Substitutions in a minibinder against a HAD-superfamily hydrolase

The target is a HAD-superfamily hydrolase, subfamily IA, variant 3, from Gammaproteobacteria.

Target sequence: MLKAILFDHDGTLVDSEKIHYELLAKILLEYGISLSYDAYRMNYEGIPIPETAKKLVQDFSLNTFPEEIVTKKRQATKLFLESNAFPLIDGVREAIIHYHSLGLKLAVVTGAARTEGILNTLEKHQLSQYISVVVTSDDVIRSKPAPDCYLYALEKLGINPRDSVAFEDSFYGCMSAVASGIQCIGVSSMVSQYDVFQGKAVRSFINFKEANTWLRQHFKIS

Starting binder sequence: MFIKIVDGLAEFAKWVRDNKDKLPPETKEVMKKLLKAHQKSLNKEFDKELKKYKEQGVSEKEIKELEQLQKNANKFFEKIKKILSE

The predicted pose of the binder on its target:
């Protein structure tokens, strides 16, 4: 019987990459560069800001040092989070409230540090009350795909991995969950990863609505 | 970023080596399937970027560095799969 659901944060609960794009694009306009979202996703998405800044200076022949872009981006992100939260992915709020109402324990398991606004984001979305455990990179030594973060979350929840399911948007996240003994559900608009998630312990869906339907059919929920 | 992916694989190989005896056989089988699929997808991305580098006239040094990263990634994938099969 299912007792817990563990959620990855970035790319699973929130669309943090869209915000990072918007902040970076605004900064690049100061240098006369109009960066489209498609170009961002193609060339810069998922790259740490110091490396992204070096690449941007090179790609656009910017008259600045990469460190200036890094400073501007980090300050812009900090200012954004003072008044805002990363936007929720479609279906997340409804899913969290629904699963909590069924008596399931909910956890958030992120590779981000506590200082990256995870708790603030949950609070601003008024979801903190539904989340029993939040695990950040500060709580563990090894990052995903090692299972450390999921094992820690299970320990804090006091729940067996066999009674748990994880939602993830990445291969490394899914590996982390599976290595901890948790069945992993992939939630990703990147349908081309379909073969990766078609194992006994892993399923993948393009959205939470389809994932929720499958979950109710596969797991007994009280 | 390929460098972070290869570093993550190296760390995962260490974890698997230290913990393989704690993993149920069915978990090991799922992990091997996921690794095989991930390896295939990652090699497709490496091949795509290598083709771009050659077409754009990127330096031979940078091309060789990317080729070495791909080789290292594949070495780690095979190492992890071998450990999980033991």
């Amino acid at each position: 019987m299912l007792k817990a659901i563990l959620f990855d944060h970035d790319g699973t609960l929130v669309d943090s990459e869209k915000i990072h794009y918007e902040l970076l694009a605004k900064i690049l306009l100061e240098y006369g560069i109009s960066l489209s979202y498609d170009a961002y996703r193609m060339n810069y998405e998922g790259i740490p800001i110091p490396e992204t800044a070096k690449k941007l200076v090179q790609d656009f022949s910017l008259n600045t040092f990469p460190e200036e872009i890094v400073t501007k981006k980090r300050q812009a992100t900090k200012l954004f989070l003072e008044s805002n939260a990363f936007p929720l992915i479609d279906g997340v709020r409804e899913a969290i409230i629904h699963y909590h109402s069924l008596g399931l324990k909910l956890a958030v398991v992120t590779g981000a540090a506590r200082t990256e606004g995870i708790l603030n984001t949950l609070e601003k979305h008024q979801l903190s009350q539904y989340i029993s455990v939040v695990v950040t990179s500060d709580d563990v030594i090894r990052s995903k795909p090692a299972p450390d973060c999921y094992l820690y979350a299970l320990e804090k929840l006091g729940i067996n991995p066999r009674d748990s399911v994880a939602f993830e948007d990445s291969f490394y996240g899914c590996m982390s969950a599976v290595a901890s003994g948790i069945q992993c559900i992939g939630v990703s608009s990147m349908v081309s990863q379909y073969d990766v998630f078609q194992g006994k312990a892993v399923r993948s869906f393009i959205n939470f609505k389809e994932a929720n339907t499958w979950l109710r059919q596969h797991f007994k929920i009280s | 970023m390929f460098i972070k992916i290869v570093d993550g694989l190296a760390e995962f190989a260490k974890w698997v080596r230290d913990n393989k005896d704690k993993l149920p056989p069915e978990t090991k089988e799922v992990m091997k399937k996921l690794l095989k699929a991930h390896q295939k997808s990652l090699n497709k991305e490496f091949d795509k970027e290598l083709k771009k580098y050659k077409e754009q006239g990127v330096s031979e040094k940078e091309i060789k560095e990317l080729e070495q990263l791909q080789k290292n990634a594949n070495k780690f994938f095979e190492k992890i799969k071998k450990i999980l099969s033991e």

All structures and binding effects described here come from computation, not measurement.

1. What is the verdict on Leu23Phe in the binder? Prediction: detrimental. Leu23, in a binder loop, only grazes target Ala179, and with phenylalanine the binder has no reliable placement. The ring may be too bulky, though so faint a contact explains little.

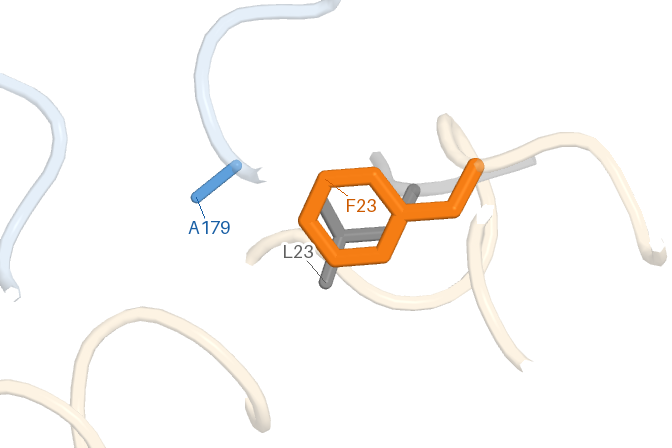
Leu23Phe beside target Ala179, with the old side chain gray, the new one orange and target residues blue. Dashes in these pictures mark polar contacts in a single prediction; a bond that most other predictions lack is treated as absent in the text.

2. Does Phe12Asp impair binding? Prediction: yes, severely. Phe12, on the binder's first helix, rests against target Pro145, Ala146 and Met175, while the variant finds no convincing fit. Burying a carboxylate on this nonpolar patch is probably costly.

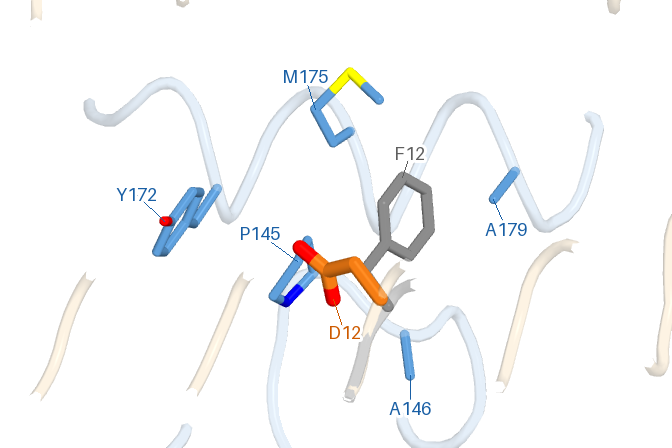
Phe12Asp laid onto the earlier design's pose, near target Pro145, Ala146 and Met175.

3. How would binding shift with Leu34Ala? Prediction: it would likely weaken greatly. From the binder's second helix, Leu34 reaches target Met175, Val178 and Val202. Alanine leaves the binding mode uncertain, presumably because a methyl group cannot fill that hydrophobic space.

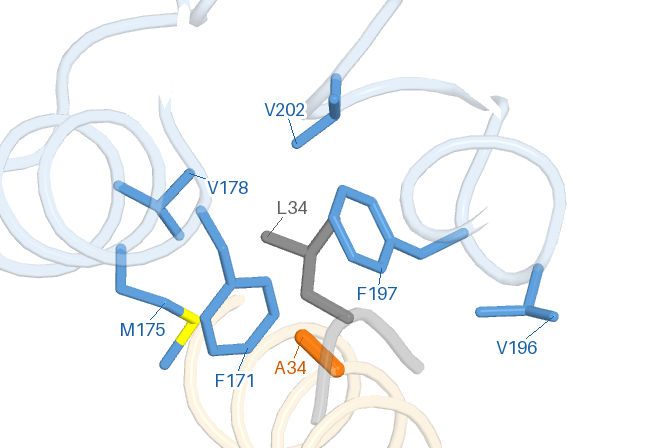
Leu34Ala among target Met175, Val178 and Val202.

4. The verdict on Ala37Lys? Prediction: detrimental. Binder Ala37, on the second helix, touches target Val196, and no dependable complex emerges with lysine. A charge may be unwelcome beside this nonpolar residue.

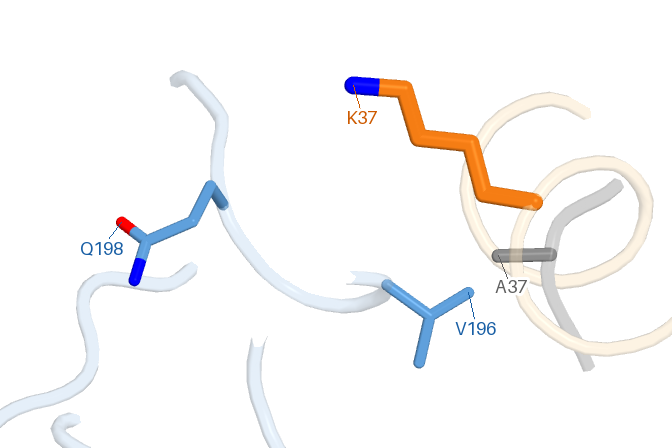
Ala37Lys with target Val196 and Gln198.

5. Does Ala37Leu impair binding? Prediction: no, binding stays about the same. Leucine meets target Tyr194 instead of Val196, and binder Phe12 picks up target Ala179. A larger side chain fits, suggesting that lysine's difficulty is more than size. The substitution is not kept.

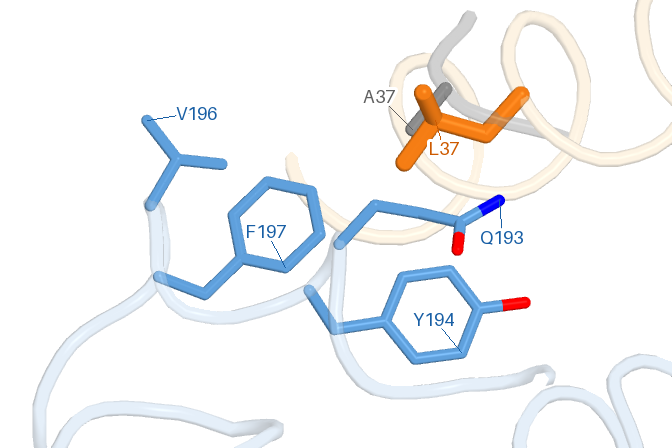
Ala37Leu near target Tyr194 and Val196.

6. How would binding shift if the binder took on Thr27Ile? Prediction: it would likely weaken. Thr27, on the binder's second helix, lies against target Val178, and the variant cannot be placed with confidence. Isoleucine ought to suit a valine neighbor, so this contact does not explain the loss.

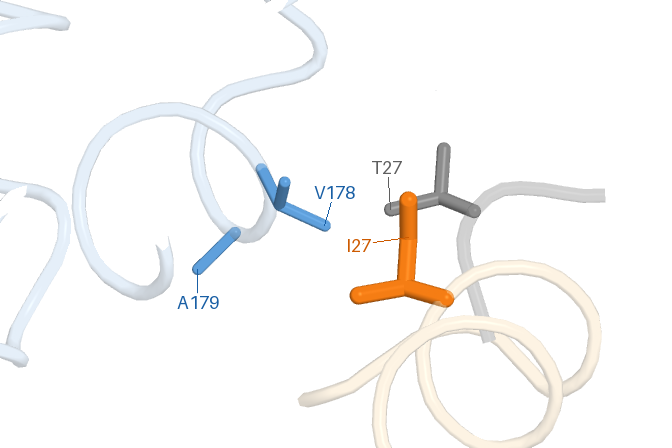
Thr27Ile beside target Val178 and Ala179.

7. The verdict on Ile5Asp/Asp7Tyr/Phe12Leu? Prediction: strongly beneficial. On the binder's first helix, Asp5 keeps isoleucine's backbone hydrogen bond to target Tyr172 and adds further hydrogen bonding and packing there. Binder Asp7 has no steady partner, whereas Tyr7 lies against target Ile47, Pro48 and Glu51. Binder Leu12 retains target Pro145 and Met175 but gives up Ala146. The binder also repositions: its Met1, Phe2 and Ile3 engage target Arg41, Met42 and Asn43, while its Ala37 leaves target Val196. Added polar bonding and a broad aromatic surface plausibly help, but no substitution can be credited alone. All three carry forward in the best design so far.

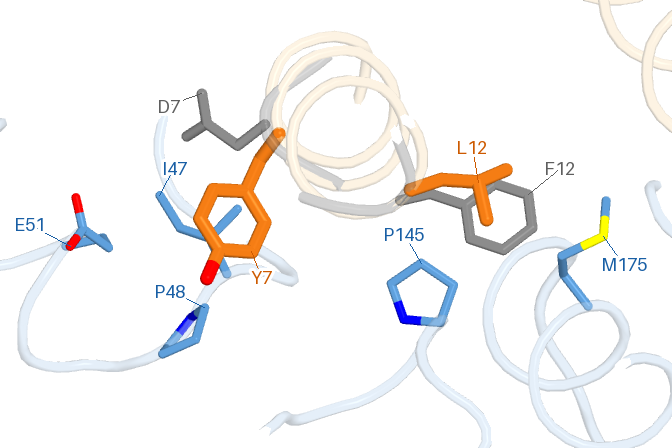
Phe12Leu and Asp7Tyr, with the old binder laid onto the new pose, near target Ile47, Pro48, Glu51, Pro145 and Met175.

8. Does Trp15Leu/Thr27Met/Glu45Thr impair binding? Prediction: yes, severely. Beforehand, the binder's first-helix Trp15 covers target Arg142, Ala146 and Pro147, its Thr27 meets target Val178, and its second-helix Glu45 brushes target Met190. The variant has no trustworthy pose. Losing the aromatic ring is one possible cause, which this round does not isolate.

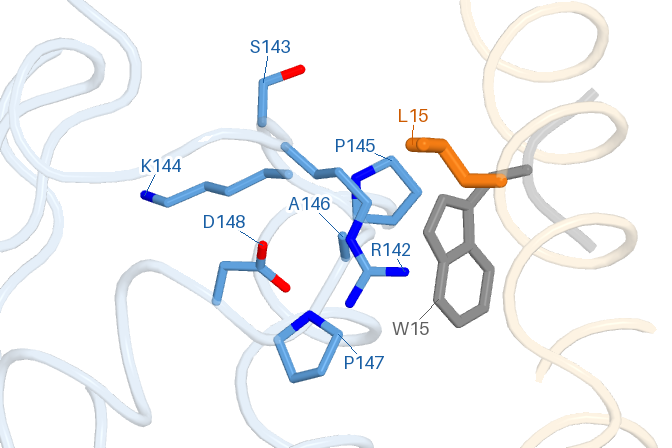
Trp15Leu near target Arg142, Ala146 and Pro147.

9. How would binding shift with Lys4Glu/Leu34Glu/His38Leu? Prediction: it would likely weaken sharply. Binder Glu4, on the first helix, keeps lysine's contact with target Gly46 but sits near the like charge of target Asp169. On the second helix, Glu34 loses leucine's contacts with target Phe171, Met175, Tyr194 and Phe197. Binder Leu38 keeps target Phe171 but lacks histidine's hydrogen bond to target Tyr194. Repulsion and poorer packing may both contribute.

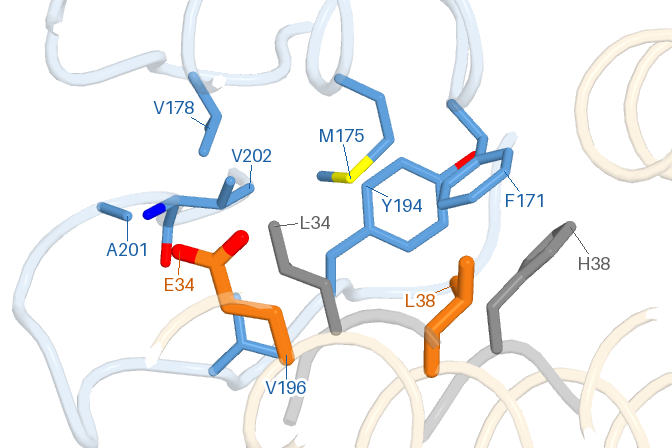
Leu34Glu and His38Leu among target Phe171, Met175, Tyr194 and Val202.

10. The verdict on Ile3His/Asp5Val/His38Tyr? Prediction: strongly detrimental. Binder His3, on the first helix, gains a hydrogen bond to the backbone of target Met42 but loses isoleucine's contact with target Tyr44. Binder Val5 lets go of target Tyr172, and binder Tyr38 of target Tyr194. The lost hydrogen bonds to these tyrosines may outweigh the new one.

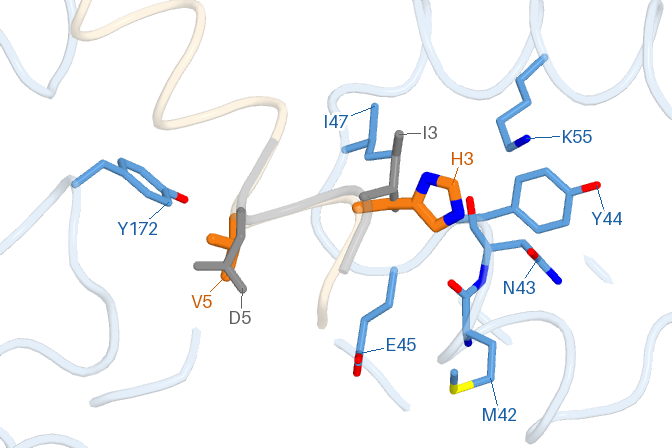
Ile3His and Asp5Val near target Met42, Asn43, Tyr44 and Tyr172.

11. Does Met31Tyr impair binding? Prediction: yes, binding is impaired. Met31, on the binder's second helix, leans on target Met175. Tyrosine keeps that contact and hydrogen-bonds to the backbone of target Pro145 and Ala146, but binder Phe2, Glu11 and Trp15 lose target Met42, Pro145 and Arg142, respectively. The rigid ring may gain its bonds at the expense of the wider fit.

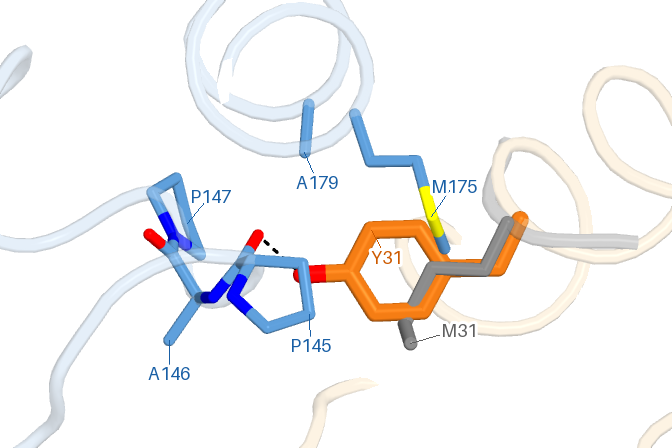
Met31Tyr, with the old binder laid onto the new pose, near target Pro145, Ala146 and Met175.

12. How would binding respond to Phe2Leu/Gly8Arg/Thr27Tyr? Prediction: it would likely weaken greatly. On the binder's first helix, Leu2 keeps little of phenylalanine's contact with target Met42, while Arg8, replacing a scarcely engaged glycine, meets target Tyr172 and hydrogen-bonds to the backbone of target Gly46. Binder Tyr27 retains target Val178 and bonds to the backbone of target Gly181. However, binder Glu11, Lys33 and Leu34 lose target Pro145, Phe197 and Tyr194, respectively. The added bulk may pry the surfaces apart.

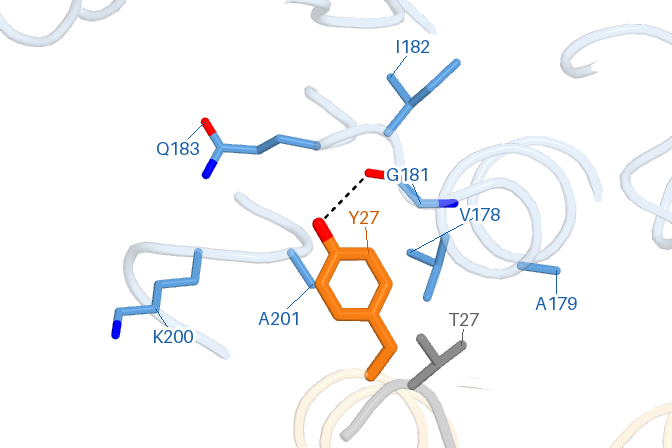
Thr27Tyr near target Val178, Ala179 and Gly181.

13. The verdict on Trp15Tyr? Prediction: beneficial. Either ring at this first-helix position covers target Arg142, Ala146 and Pro147, so the contacts do not explain the gain. A smaller ring with a hydroxyl may better suit this partly polar target loop. Tyr15 joins the best design so far.

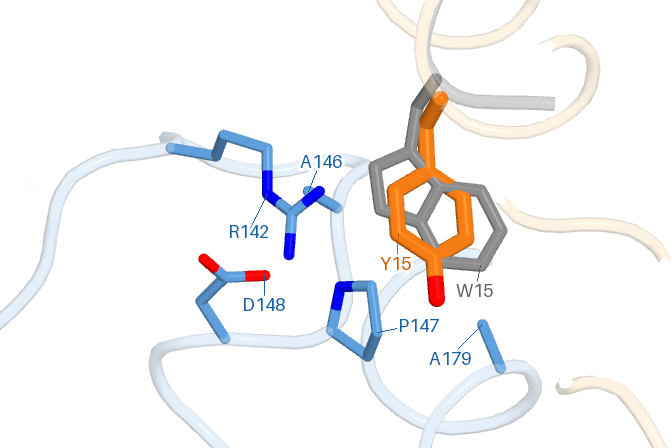
Trp15Tyr beside target Arg142, Ala146 and Pro147.

14. Does Leu34Arg impair binding? Prediction: yes, severely. Binder Leu34 nestles among target Met175, Phe197 and Val202, and arginine yields no credible docked arrangement. A long, charged side chain seems to suit this hydrophobic site as poorly as the short alanine does.

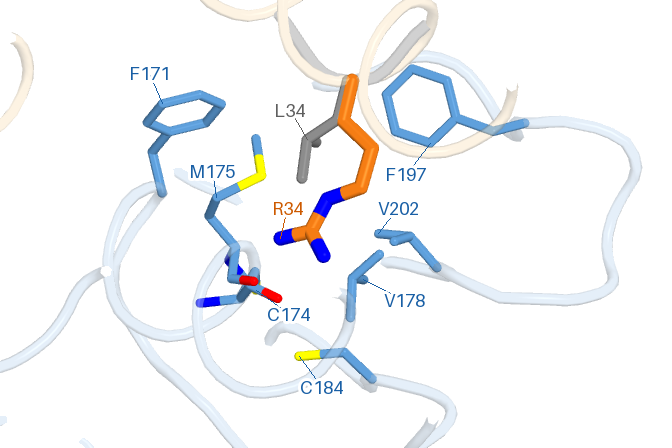
Leu34Arg laid onto the earlier design's pose, among target Met175, Phe197 and Val202.

15. How would binding shift with His38Glu? Prediction: it would probably not shift. Binder His38 contacts target Phe171 and Tyr194; glutamate keeps the former and forms a salt bridge with target Lys200. Losses elsewhere, including a hydrogen bond from binder Asp5 to target Tyr172, may cancel the benefit. The binder keeps His38.

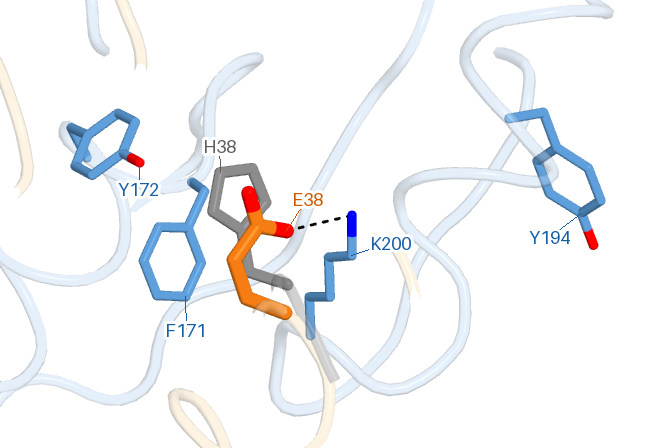
His38Glu near target Phe171, Tyr194 and Lys200.

16. The verdict on Tyr15Trp/Lys33Glu/His38Glu? Prediction: strongly detrimental. Binder Trp15 adds contact with target Ala179 but undoes the substitution from round 13. On the second helix, Glu33 loses lysine's light touch on target Phe197, and Glu38 meets only target Phe171, with no salt bridge. Binder Asp5 also loses part of its hold on target Tyr172. The reversion probably contributes, but the individual effects are not separated.

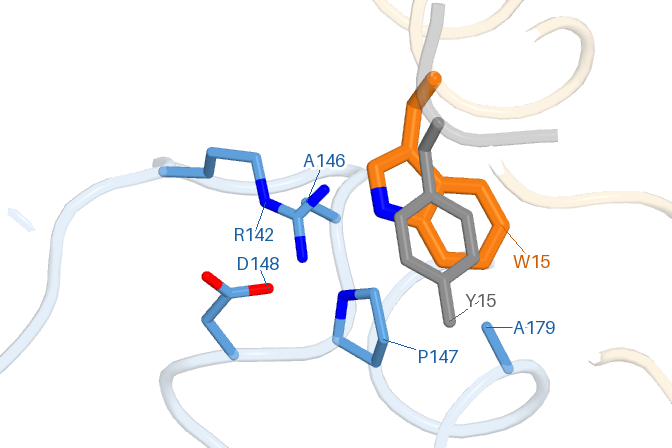
Tyr15Trp near target Arg142, Ala146, Pro147 and Ala179.

17. Does Met1Ile/Leu34Asp/His38Phe impair binding? Prediction: yes, binding is impaired. At the binder's tip, Ile1 keeps methionine's backbone hydrogen bond to target Arg41 but not to Met42. Binder Asp34 leaves target Met175 and Phe197 and bonds to the backbone of target Lys200, Ala201 and Val202, while binder Phe38 trades target Tyr194 for Phe197. The pose changes, giving binder Lys4 a salt bridge with target Asp169 but breaking the hydrogen bonds between binder Asp5 and target Tyr172. The new polar contacts apparently fail to repay these losses.

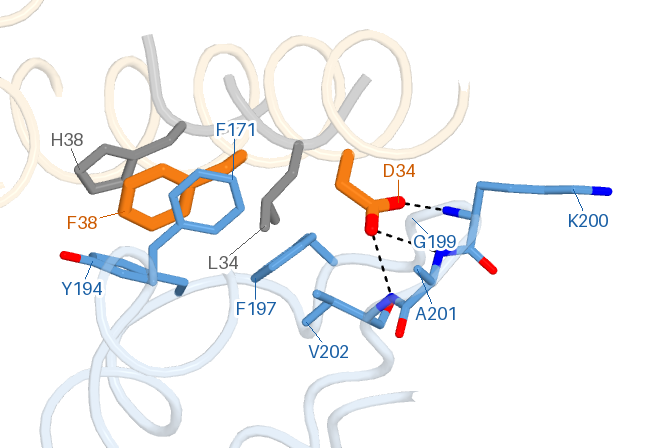
Leu34Asp and His38Phe among target Phe171, Phe197, Lys200, Ala201 and Val202.

The best design overall carries Ile5Asp/Asp7Tyr/Phe12Leu/Trp15Tyr, from rounds 7 and 13. It is predicted to bind far better than the start, with a confidently modelled interface.

Final sequence: MFIKDVYGLAELAKYVRDNKDKLPPETKEVMKKLLKAHQKSLNKEFDKELKKYKEQGVSEKEIKELEQLQKNANKFFEKIKKILSE

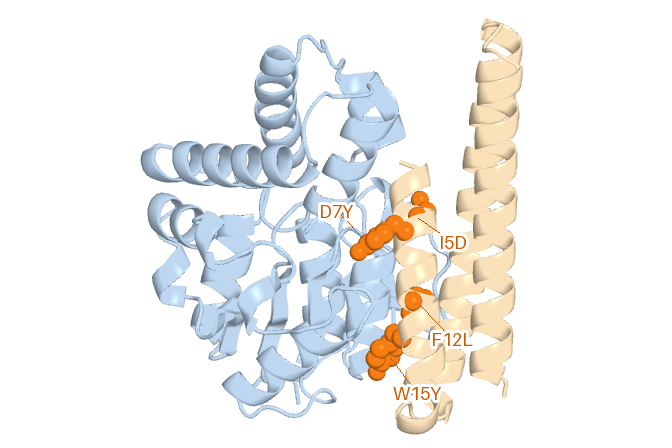
The final complex, with the target pale blue, the binder pale orange and side chains that differ from the start as orange spheres.

What does this target want from a binder? On the first helix, the predictions favor Asp5 hydrogen-bonding to target Tyr172, Tyr7 against target Ile47, Pro48 and Glu51, and nonpolar Leu12 on target Pro145 and Met175, although their benefit is shown only as a set. At position 15 they favor an aromatic ring, tyrosine over tryptophan, against target Arg142, Ala146 and Pro147.

On the second helix, they favor flexible Met31 beside target Met175, hydrophobic Leu34 among target Met175, Phe197 and Val202, and the small threonine at position 27. Leucine at 37 and glutamate at 38 are each tolerated alone, without gain. The predictions argue against charge at binder positions 12 and 34, shrinking 34 to alanine, lysine at 37, and bulky residues that gain hydrogen bonds while disturbing the packing around them.